The target is the probable phospholipid ABC transporter-binding protein MlaB from Budviciaceae.

Target sequence: MATASLSQQSADGVVTLSGDLNRETLMPLWTARHSLMASDVHTLDVAGLERVDSPGLAMLVYLLDESSAKGHSVRLSGMTEKLQSLIALYNLQQIIQPYLLSQADGL

Starting nanobody, numbered sequentially rather than by an antibody scheme: QLQLVESGGGLVQAGGSLRLSCTASGFTLLMGWFRQGPGKEREFVASIDLSDGSTYYADSVKGRFTISRDNAKNTLYLQMNSLKSEDTAVYYCAAGRVPVGPELDDFNYWGKGTRVTVSS

Modelled complex:
């Protein structure tokens, strides 16, 4: 089995996640969960996520909710078809939709 | 916005049984029960990782209490058998968003609690 890995970068108000997001790889995000979505972060970019499981999806929802609870405006960008299917499986479209409609321009 | 509502508390004789219920409004993969007895700190009772169905129990309740979930109703149960006077407490339903493991889990959402009194 391939070794699962997650990459994260923060630059210019964008937090970018790439690779596998699952129970094993989410721990760095969990450790930083209260600070990762800093006040200058406007975009969580997930286009590079190749595989996401249900704990991984829960981690994404947590990060978005944490940012919103602090009054920050954050956009989820780069949602893949696989991630959309997982969101639909858990009936999370209503929760996710506001972050898709947030400021339309991670331009 | 996860809201939790407990029910099922009451007065019961030692050796008796009681079932607590908790209904969750919203998404969660981690639910559990805590309790706070008179003059004590809130303590862990049981949890369930809803992503894989794994259950965890405090040693003081193993074999007597069973945590379970009805997915259709989004309802968590705690079946409490062989109750003892030391089980007297306010029982709180709790939830977290991310099931990381029983020593690392963070329960961020709490119900108001339901009182259980075990008479001798």
């Amino acid at each position: 089995m391939a070794t699962a890995s997650l990459s994260q970068q923060s630059a210019d108000g964008v937090v970018t996640l790439s690779g596998d997001l699952n129970r094993e790889t989410l721990m760095p995000l969990w450790t930083a969960r209260h600070s990762l979505m800093a006040s200058d972060v406007h975009t969580l970019d997930v286009a590079g996520l190749e595989r996401v499981d249900s704990p991984g999806l829960a981690m994404l929802v947590y990060l978005l909710d944490e940012s919103s609870a602090k009054g920050h405006s954050v956009r989820l960008s780069g949602m893949t078809e696989k991630l959309q299917s997982l969101i639909a499986l858990y009936n999370l479209q209503q929760i996710i939709q506001p972050y898709l409609l947030s400021q339309a321009d991670g331009l | 916005q996860l809201q939790l509502v407990e029910s099922g508390g009451g007065l019961v004789q030692a050796g008796g049984s009681l079932r607590l219920s908790c209904t969750a409004s919203g998404f969660t993969l981690l639910m559990g029960w805590f309790r706070q007895g008179p003059g004590k700190e809130r303590e862990f009772v049981a949890s369930i990782d809803l992503s894989d169905g794994s259950t965890y129990y405090a040693d003081s309740v193993k074999g007597r209490f069973t945590i379970s979930r009805d997915n259709a109703k989004n309802t968590l149960y705690l079946q409490m058998n062989s109750l003892k006077s030391e089980d007297t407490a306010v029982y709180y339903c709790a939830a977290g968003r991310v099931p990381v493991g029983p020593e690392l889990d963070d329960f961020n959402y709490w119900g108001k609690g339901t009182r259980v009194t075990v008479s001798s």

Every structure and binding change we discuss is computed, reflecting how a prediction model rates each variant's interface, and none is measured.

Our first candidate carries F27V and V100Y, and it ranks far worse than the start. In the starting nanobody, Phe27 of CDR1 rests against the target's Ala58, Tyr90 and Leu92, while Val100 of CDR3 meets the target's Met27 and Trp30. Valine may underfill the first site, and tyrosine may crowd the second. The model cannot place this variant reliably, so both ideas are inferences.

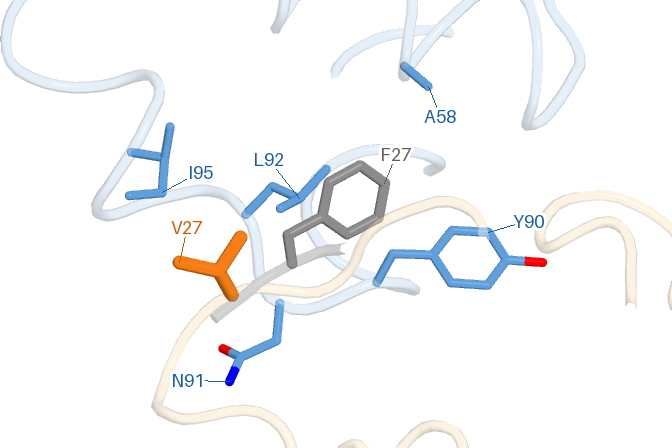
F27V beside target Ala58, Tyr90, Asn91, Leu92 and Ile95, with the old side chain gray, the new one orange and target residues blue. Each close-up shows one of several predicted models, with close polar atoms joined by dashes; the discussion ignores those that don't recur across predictions.

Next, L29I with L104I is predicted to destabilize the complex severely. The binder's Leu29, in CDR1, lies against target Ser54, and its Leu104, in CDR3, only grazes target Met27 and Trp30. Isoleucine branches closer to the backbone and might distort either loop, though we have no dependable structure to check. We keep the starting design.

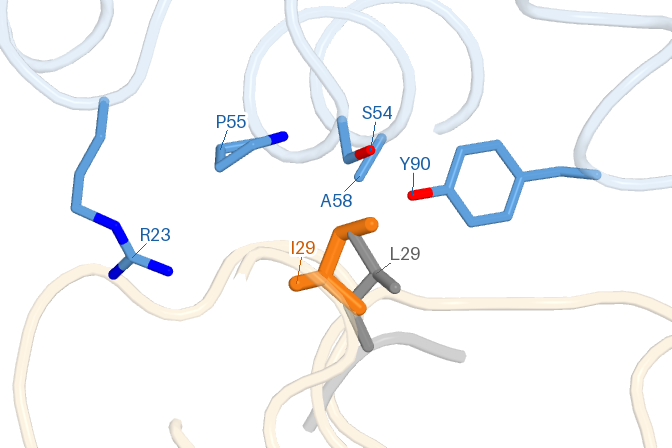
L29I near target Arg23, Ser54, Pro55, Ala58 and Tyr90.

With S51D and L104E, predicted binding is improved. Ser51, in the binder's CDR2, hydrogen-bonds to target Arg23 and touches Pro55. Aspartate keeps the Pro55 contact, forms a salt bridge with Arg23 and adds a hydrogen bond to target Ser54. The binder's Glu104 makes no lasting contact, so charge pairing at position 51 is the likelier explanation, although the mutations are not tested separately. Elsewhere, binder Arg97 and Pro99 settle against target Val61 and Arg23, respectively, while binder Asp106 loses its packing with target Trp30 and its salt bridge to Arg33. We carry both mutations forward.

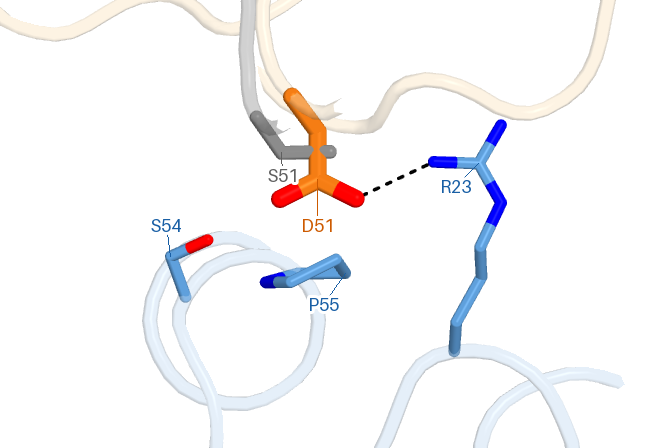
S51D with target Arg23, Ser54 and Pro55.

On that background, F27V plus L29R gives a much poorer predicted binder. In the best design so far, Phe27 contacts target Ala58 and Leu92, and Leu29 covers target Ser54, Pro55 and Ala58. No trustworthy arrangement emerges for the variant, but removing a ring and bringing a charge to this uncharged patch could each be costly.

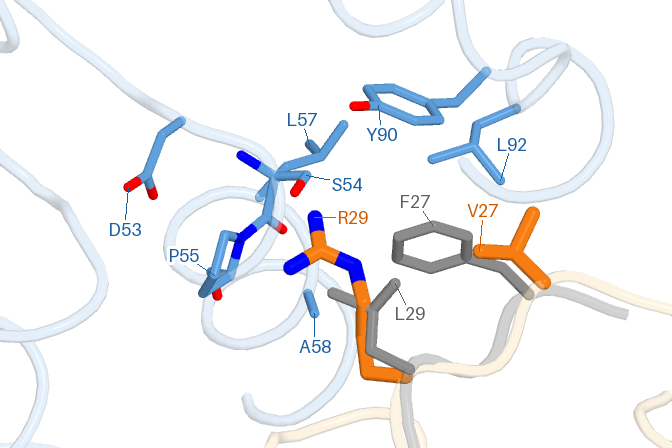
L29R and F27V, overlaid on the earlier design's pose, with target Asp53, Ser54, Pro55, Leu57, Ala58, Tyr90 and Leu92.

Now take F27L with N108F, which underperforms badly in silico. Leucine keeps binder position 27 hydrophobic but lacks the flat ring that meets target Ala58 and Leu92. The binder's Asn108, late in CDR3, only brushes target Trp30 and Tyr62. With the variant's placement uncertain, we cannot tell whether phenylalanine fits there.

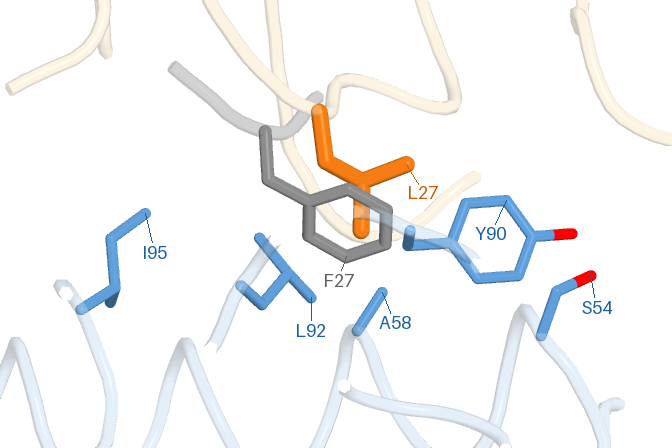
F27L among target Ser54, Ala58, Tyr90, Leu92 and Ile95.

The candidate with R97H and V98L, both in CDR3, ranks far worse. Binder Arg97 touches target Val61 and forms a salt bridge with Asp65; histidine gives up both and leans on target Tyr62. Binder Val98 nestles among target Leu26, Trp30, Ala58 and Met59, and leucine keeps those neighbors while also reaching Pro55. The lost salt bridge or crowding in the pocket could be responsible. Notice that an added contact need not mean a better design.

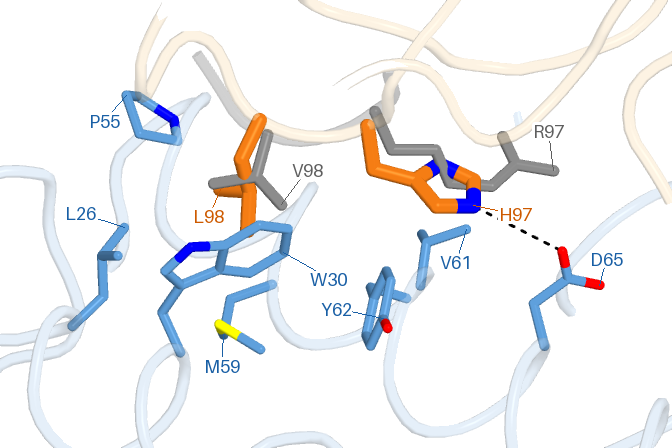
V98L and R97H with target Leu26, Trp30, Pro55, Met59, Val61, Tyr62 and Asp65.

When N108F is paired with Y109N, predicted binding is sharply reduced. Both binder positions are peripheral, with Asn108 skimming target Trp30 and Tyr62, and Tyr109 just reaching target Asp65. Such faint contacts do not explain why the model no longer settles on a complex.

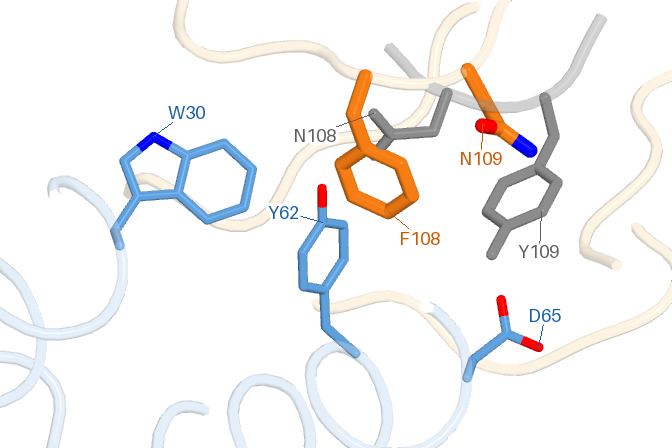
N108F and Y109N near target Trp30, Tyr62 and Asp65.

L29A together with R97V is predicted to destabilize the complex greatly. Both binder side chains get shorter. Alanine would cover less of target Ser54, Pro55 and Ala58, and valine cannot replace the salt bridge to target Asp65. We are reasoning from chemistry here, because the variant has no reliable docking.

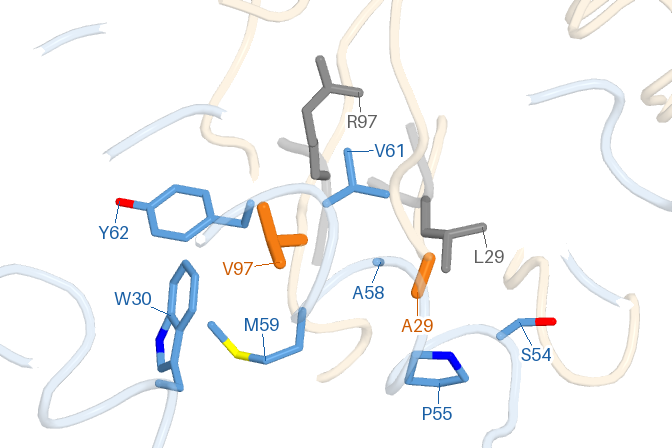
R97V and L29A with target Trp30, Ser54, Pro55, Ala58, Met59, Val61 and Tyr62.

What about F27H with N108L? This candidate is a far poorer predicted binder, and its position on the target is unresolved. Histidine keeps a ring at binder position 27, but a smaller, more polar one, which may suit target Ala58 and Leu92 less well. Leucine also removes the polar amide of binder Asn108 from the interface rim.

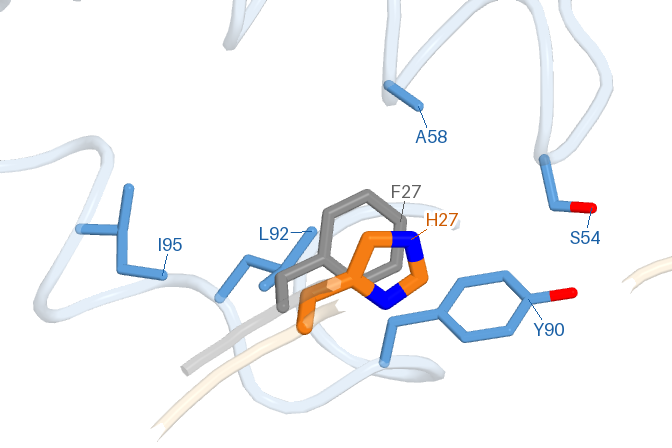
F27H, superimposed on the earlier design's pose, with target Ser54, Ala58, Tyr90, Leu92 and Ile95.

D52Y with V100I ranks worse than the best design so far. In the binder's CDR2, Asp52 has only a marginal contact with target Arg23, whereas tyrosine lies against it. At binder position 100, isoleucine touches target Trp30 just as valine does. These contacts do not account for the decline, though losing a negative charge near Arg23 might.

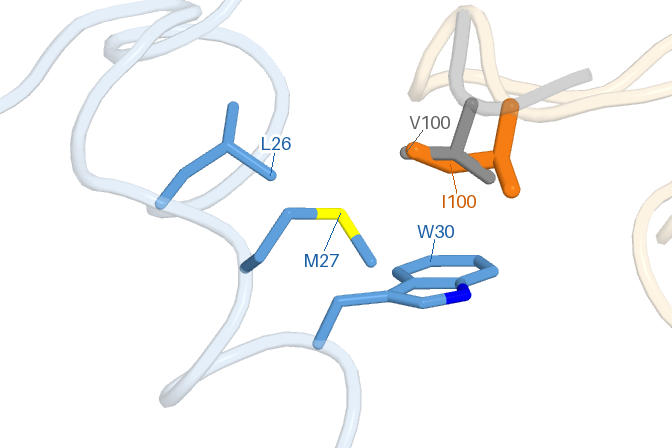
V100I beside target Leu26, Met27 and Trp30.

For L29T plus Y109F, predicted binding is greatly reduced, and no convincing complex forms in the model. Threonine is shorter and more polar than the binder leucine covering target Ser54, Pro55 and Ala58. Phenylalanine lacks the hydroxyl that binder Tyr109 could offer target Asp65. Either loss may matter.

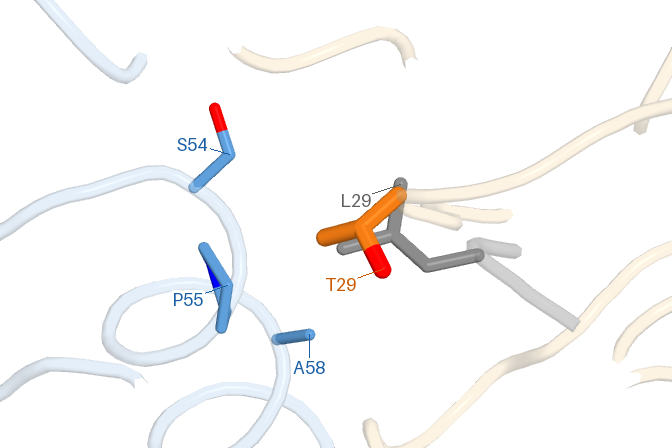
L29T with target Ser54, Pro55 and Ala58.

The next candidate combines D106Y and N108R, and it outperforms the best design so far in silico. Binder Asp106 hardly reaches target Trp30, but tyrosine brings a broad ring against it. Binder Arg108 replaces asparagine's glancing contacts with a salt bridge to target Glu66, and binder Val98 now also touches target Tyr62. Both mutations plausibly help by engaging the rim, and we carry them forward together.

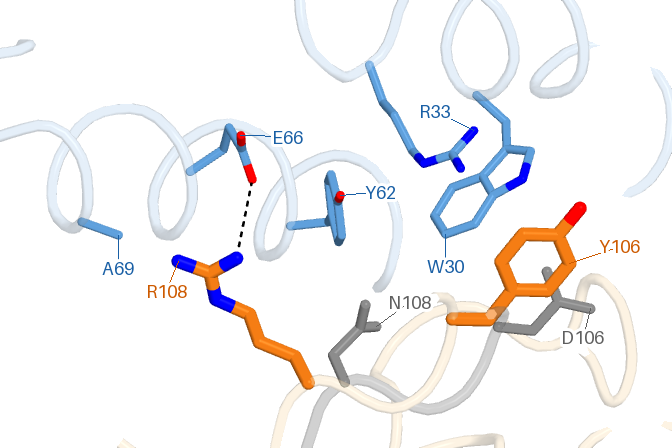
N108R and D106Y with target Trp30, Arg33, Tyr62, Glu66 and Ala69.

From there, F27M with R108W ranks far worse. Methionine puts a flexible chain where the binder's rigid ring meets target Ala58 and Leu92, and tryptophan cannot keep the salt bridge to target Glu66. The modelled complex is too uncertain to show what either new residue does.

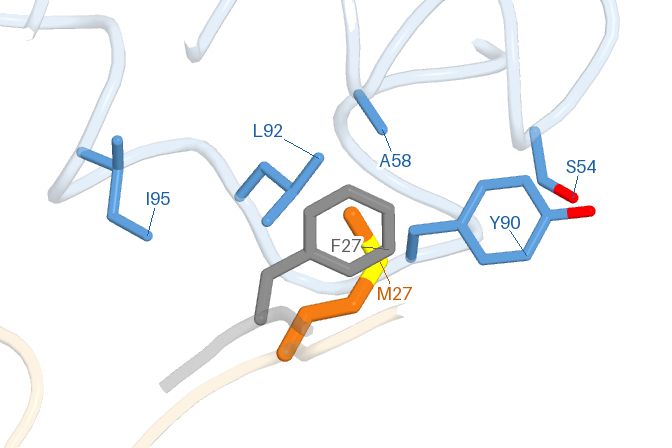
F27M, laid over the earlier design's pose, with target Ser54, Ala58, Tyr90, Leu92 and Ile95.

F27I with Y106W is predicted to destabilize the complex strongly, leaving no credible binding geometry. Isoleucine may not span target Ala58 and Leu92 as binder Phe27 does, and tryptophan may be too bulky where binder Tyr106 meets target Trp30.

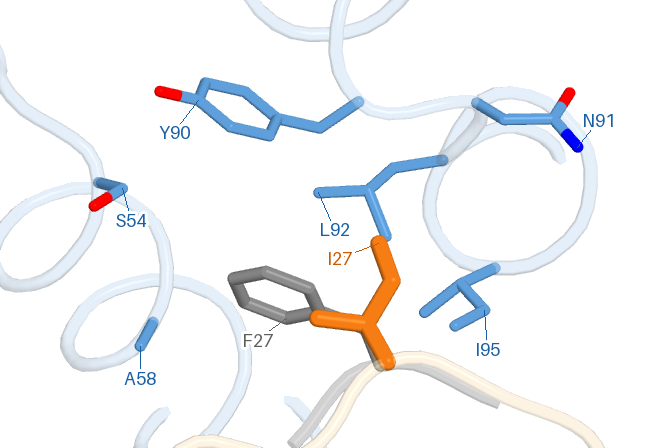
F27I, placed on the earlier design's pose, with target Ser54, Ala58, Tyr90, Asn91, Leu92 and Ile95.

Now consider L29M with the reversion Y106D, a poorer predicted binder. Binder Met29 keeps target Ser54 but lets go of Pro55 and Ala58, and binder Asp51 loses its hydrogen bond to Ser54. The restored Asp106 still touches target Trp30 and hydrogen-bonds to Tyr62. The drop may reflect thinner packing around position 29, the missing ring at 106, or both. Leu29 and Tyr106 stay in the binder.

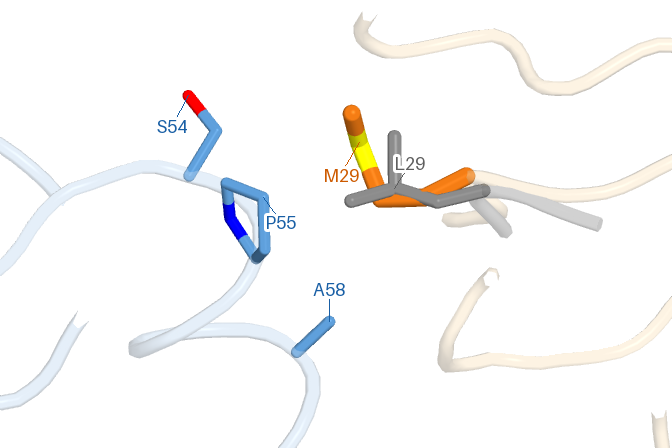
L29M beside target Ser54, Pro55 and Ala58.

R97Y with R108Q is predicted to stabilize the complex. The binder gives up its salt bridges to target Asp65 and Glu66. In exchange, Tyr97 spreads across target Val61, Tyr62 and Asp65, and Gln108 also rests on that Tyr62. Binder Leu29 slips away from target Pro55. Broader packing along this helix seems to outweigh the charge pairs, which often contribute little when exposed to water. Both mutations join the best design so far.

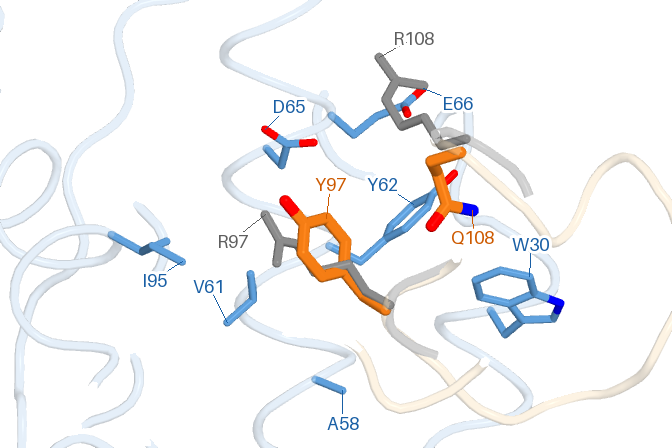
R97Y and R108Q with target Trp30, Ala58, Val61, Tyr62, Asp65, Glu66 and Ile95.

The candidate with L29G and Y97V underperforms heavily in silico. Glycine removes the binder side chain that meets target Ser54 and Ala58 and may loosen CDR1. Valine is probably too short to cover target Val61, Tyr62 and Asp65. The model finds no secure fit, and neither mutation is kept.

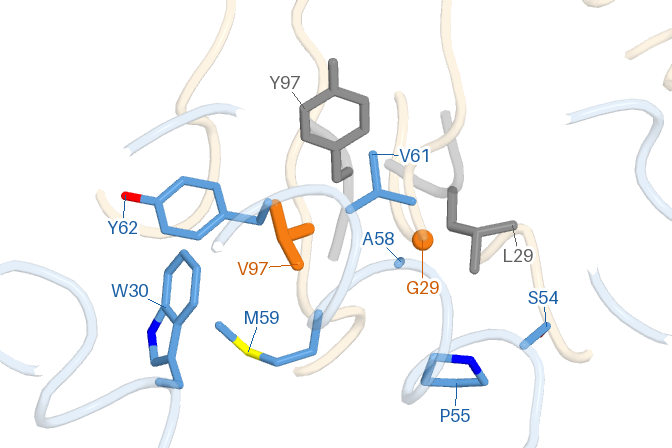
Y97V and L29G with target Trp30, Ser54, Pro55, Ala58, Met59, Val61 and Tyr62.

The best design overall therefore differs from the start by S51D, R97Y, L104E, D106Y and N108Q. It ranks far better than the start, and its interface is predicted with confidence.

Final sequence: QLQLVESGGGLVQAGGSLRLSCTASGFTLLMGWFRQGPGKEREFVASIDLDDGSTYYADSVKGRFTISRDNAKNTLYLQMNSLKSEDTAVYYCAAGYVPVGPEEDYFQYWGKGTRVTVSS

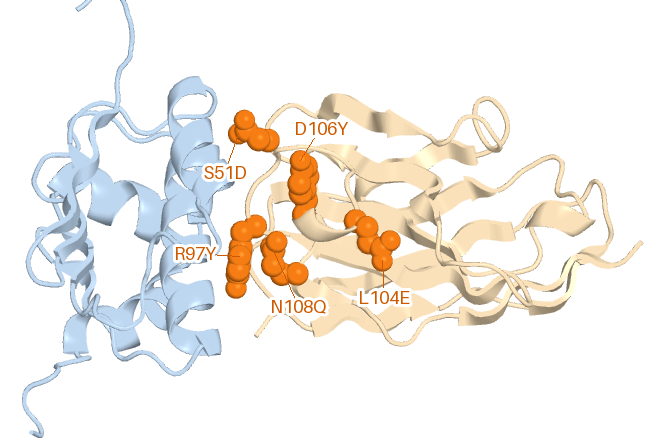
The whole final complex, with the target pale blue, the binder pale orange and side chains that differ from the start as orange spheres.

So what does this target want? The predictions favor hydrophobic packing on its helices. Binder Val98 sits among target Leu26, Trp30, Ala58 and Met59, and binder Val100 meets Trp30. Binder Phe27 covers target Ala58, Tyr90 and Leu92, while binder Leu29 covers Ser54 and Ala58. Tyrosine is favored at binder position 97, against target Val61, Tyr62 and Asp65, and at 106, against target Trp30 and Arg33.

Around that core, the predictions favor acidic residues facing the target's loop arginines. Binder Asp49, Asp51 and Asp52 pair with Arg23, which also shares a backbone hydrogen bond with binder Pro99, and binder Asp105 pairs with Arg33. A long polar side chain, glutamine or arginine, suits binder position 108, and the neighboring Tyr109 hydrogen-bonds to target Asp65.

The predictions disfavor replacing the binder's Phe27 or Leu29, even conservatively, enlarging its Val98 or Val100, putting valine or histidine at 97, placing a large hydrophobic residue at 108, or giving up Tyr109. Because every candidate changes two positions, each of these preferences is an inference from paired mutations.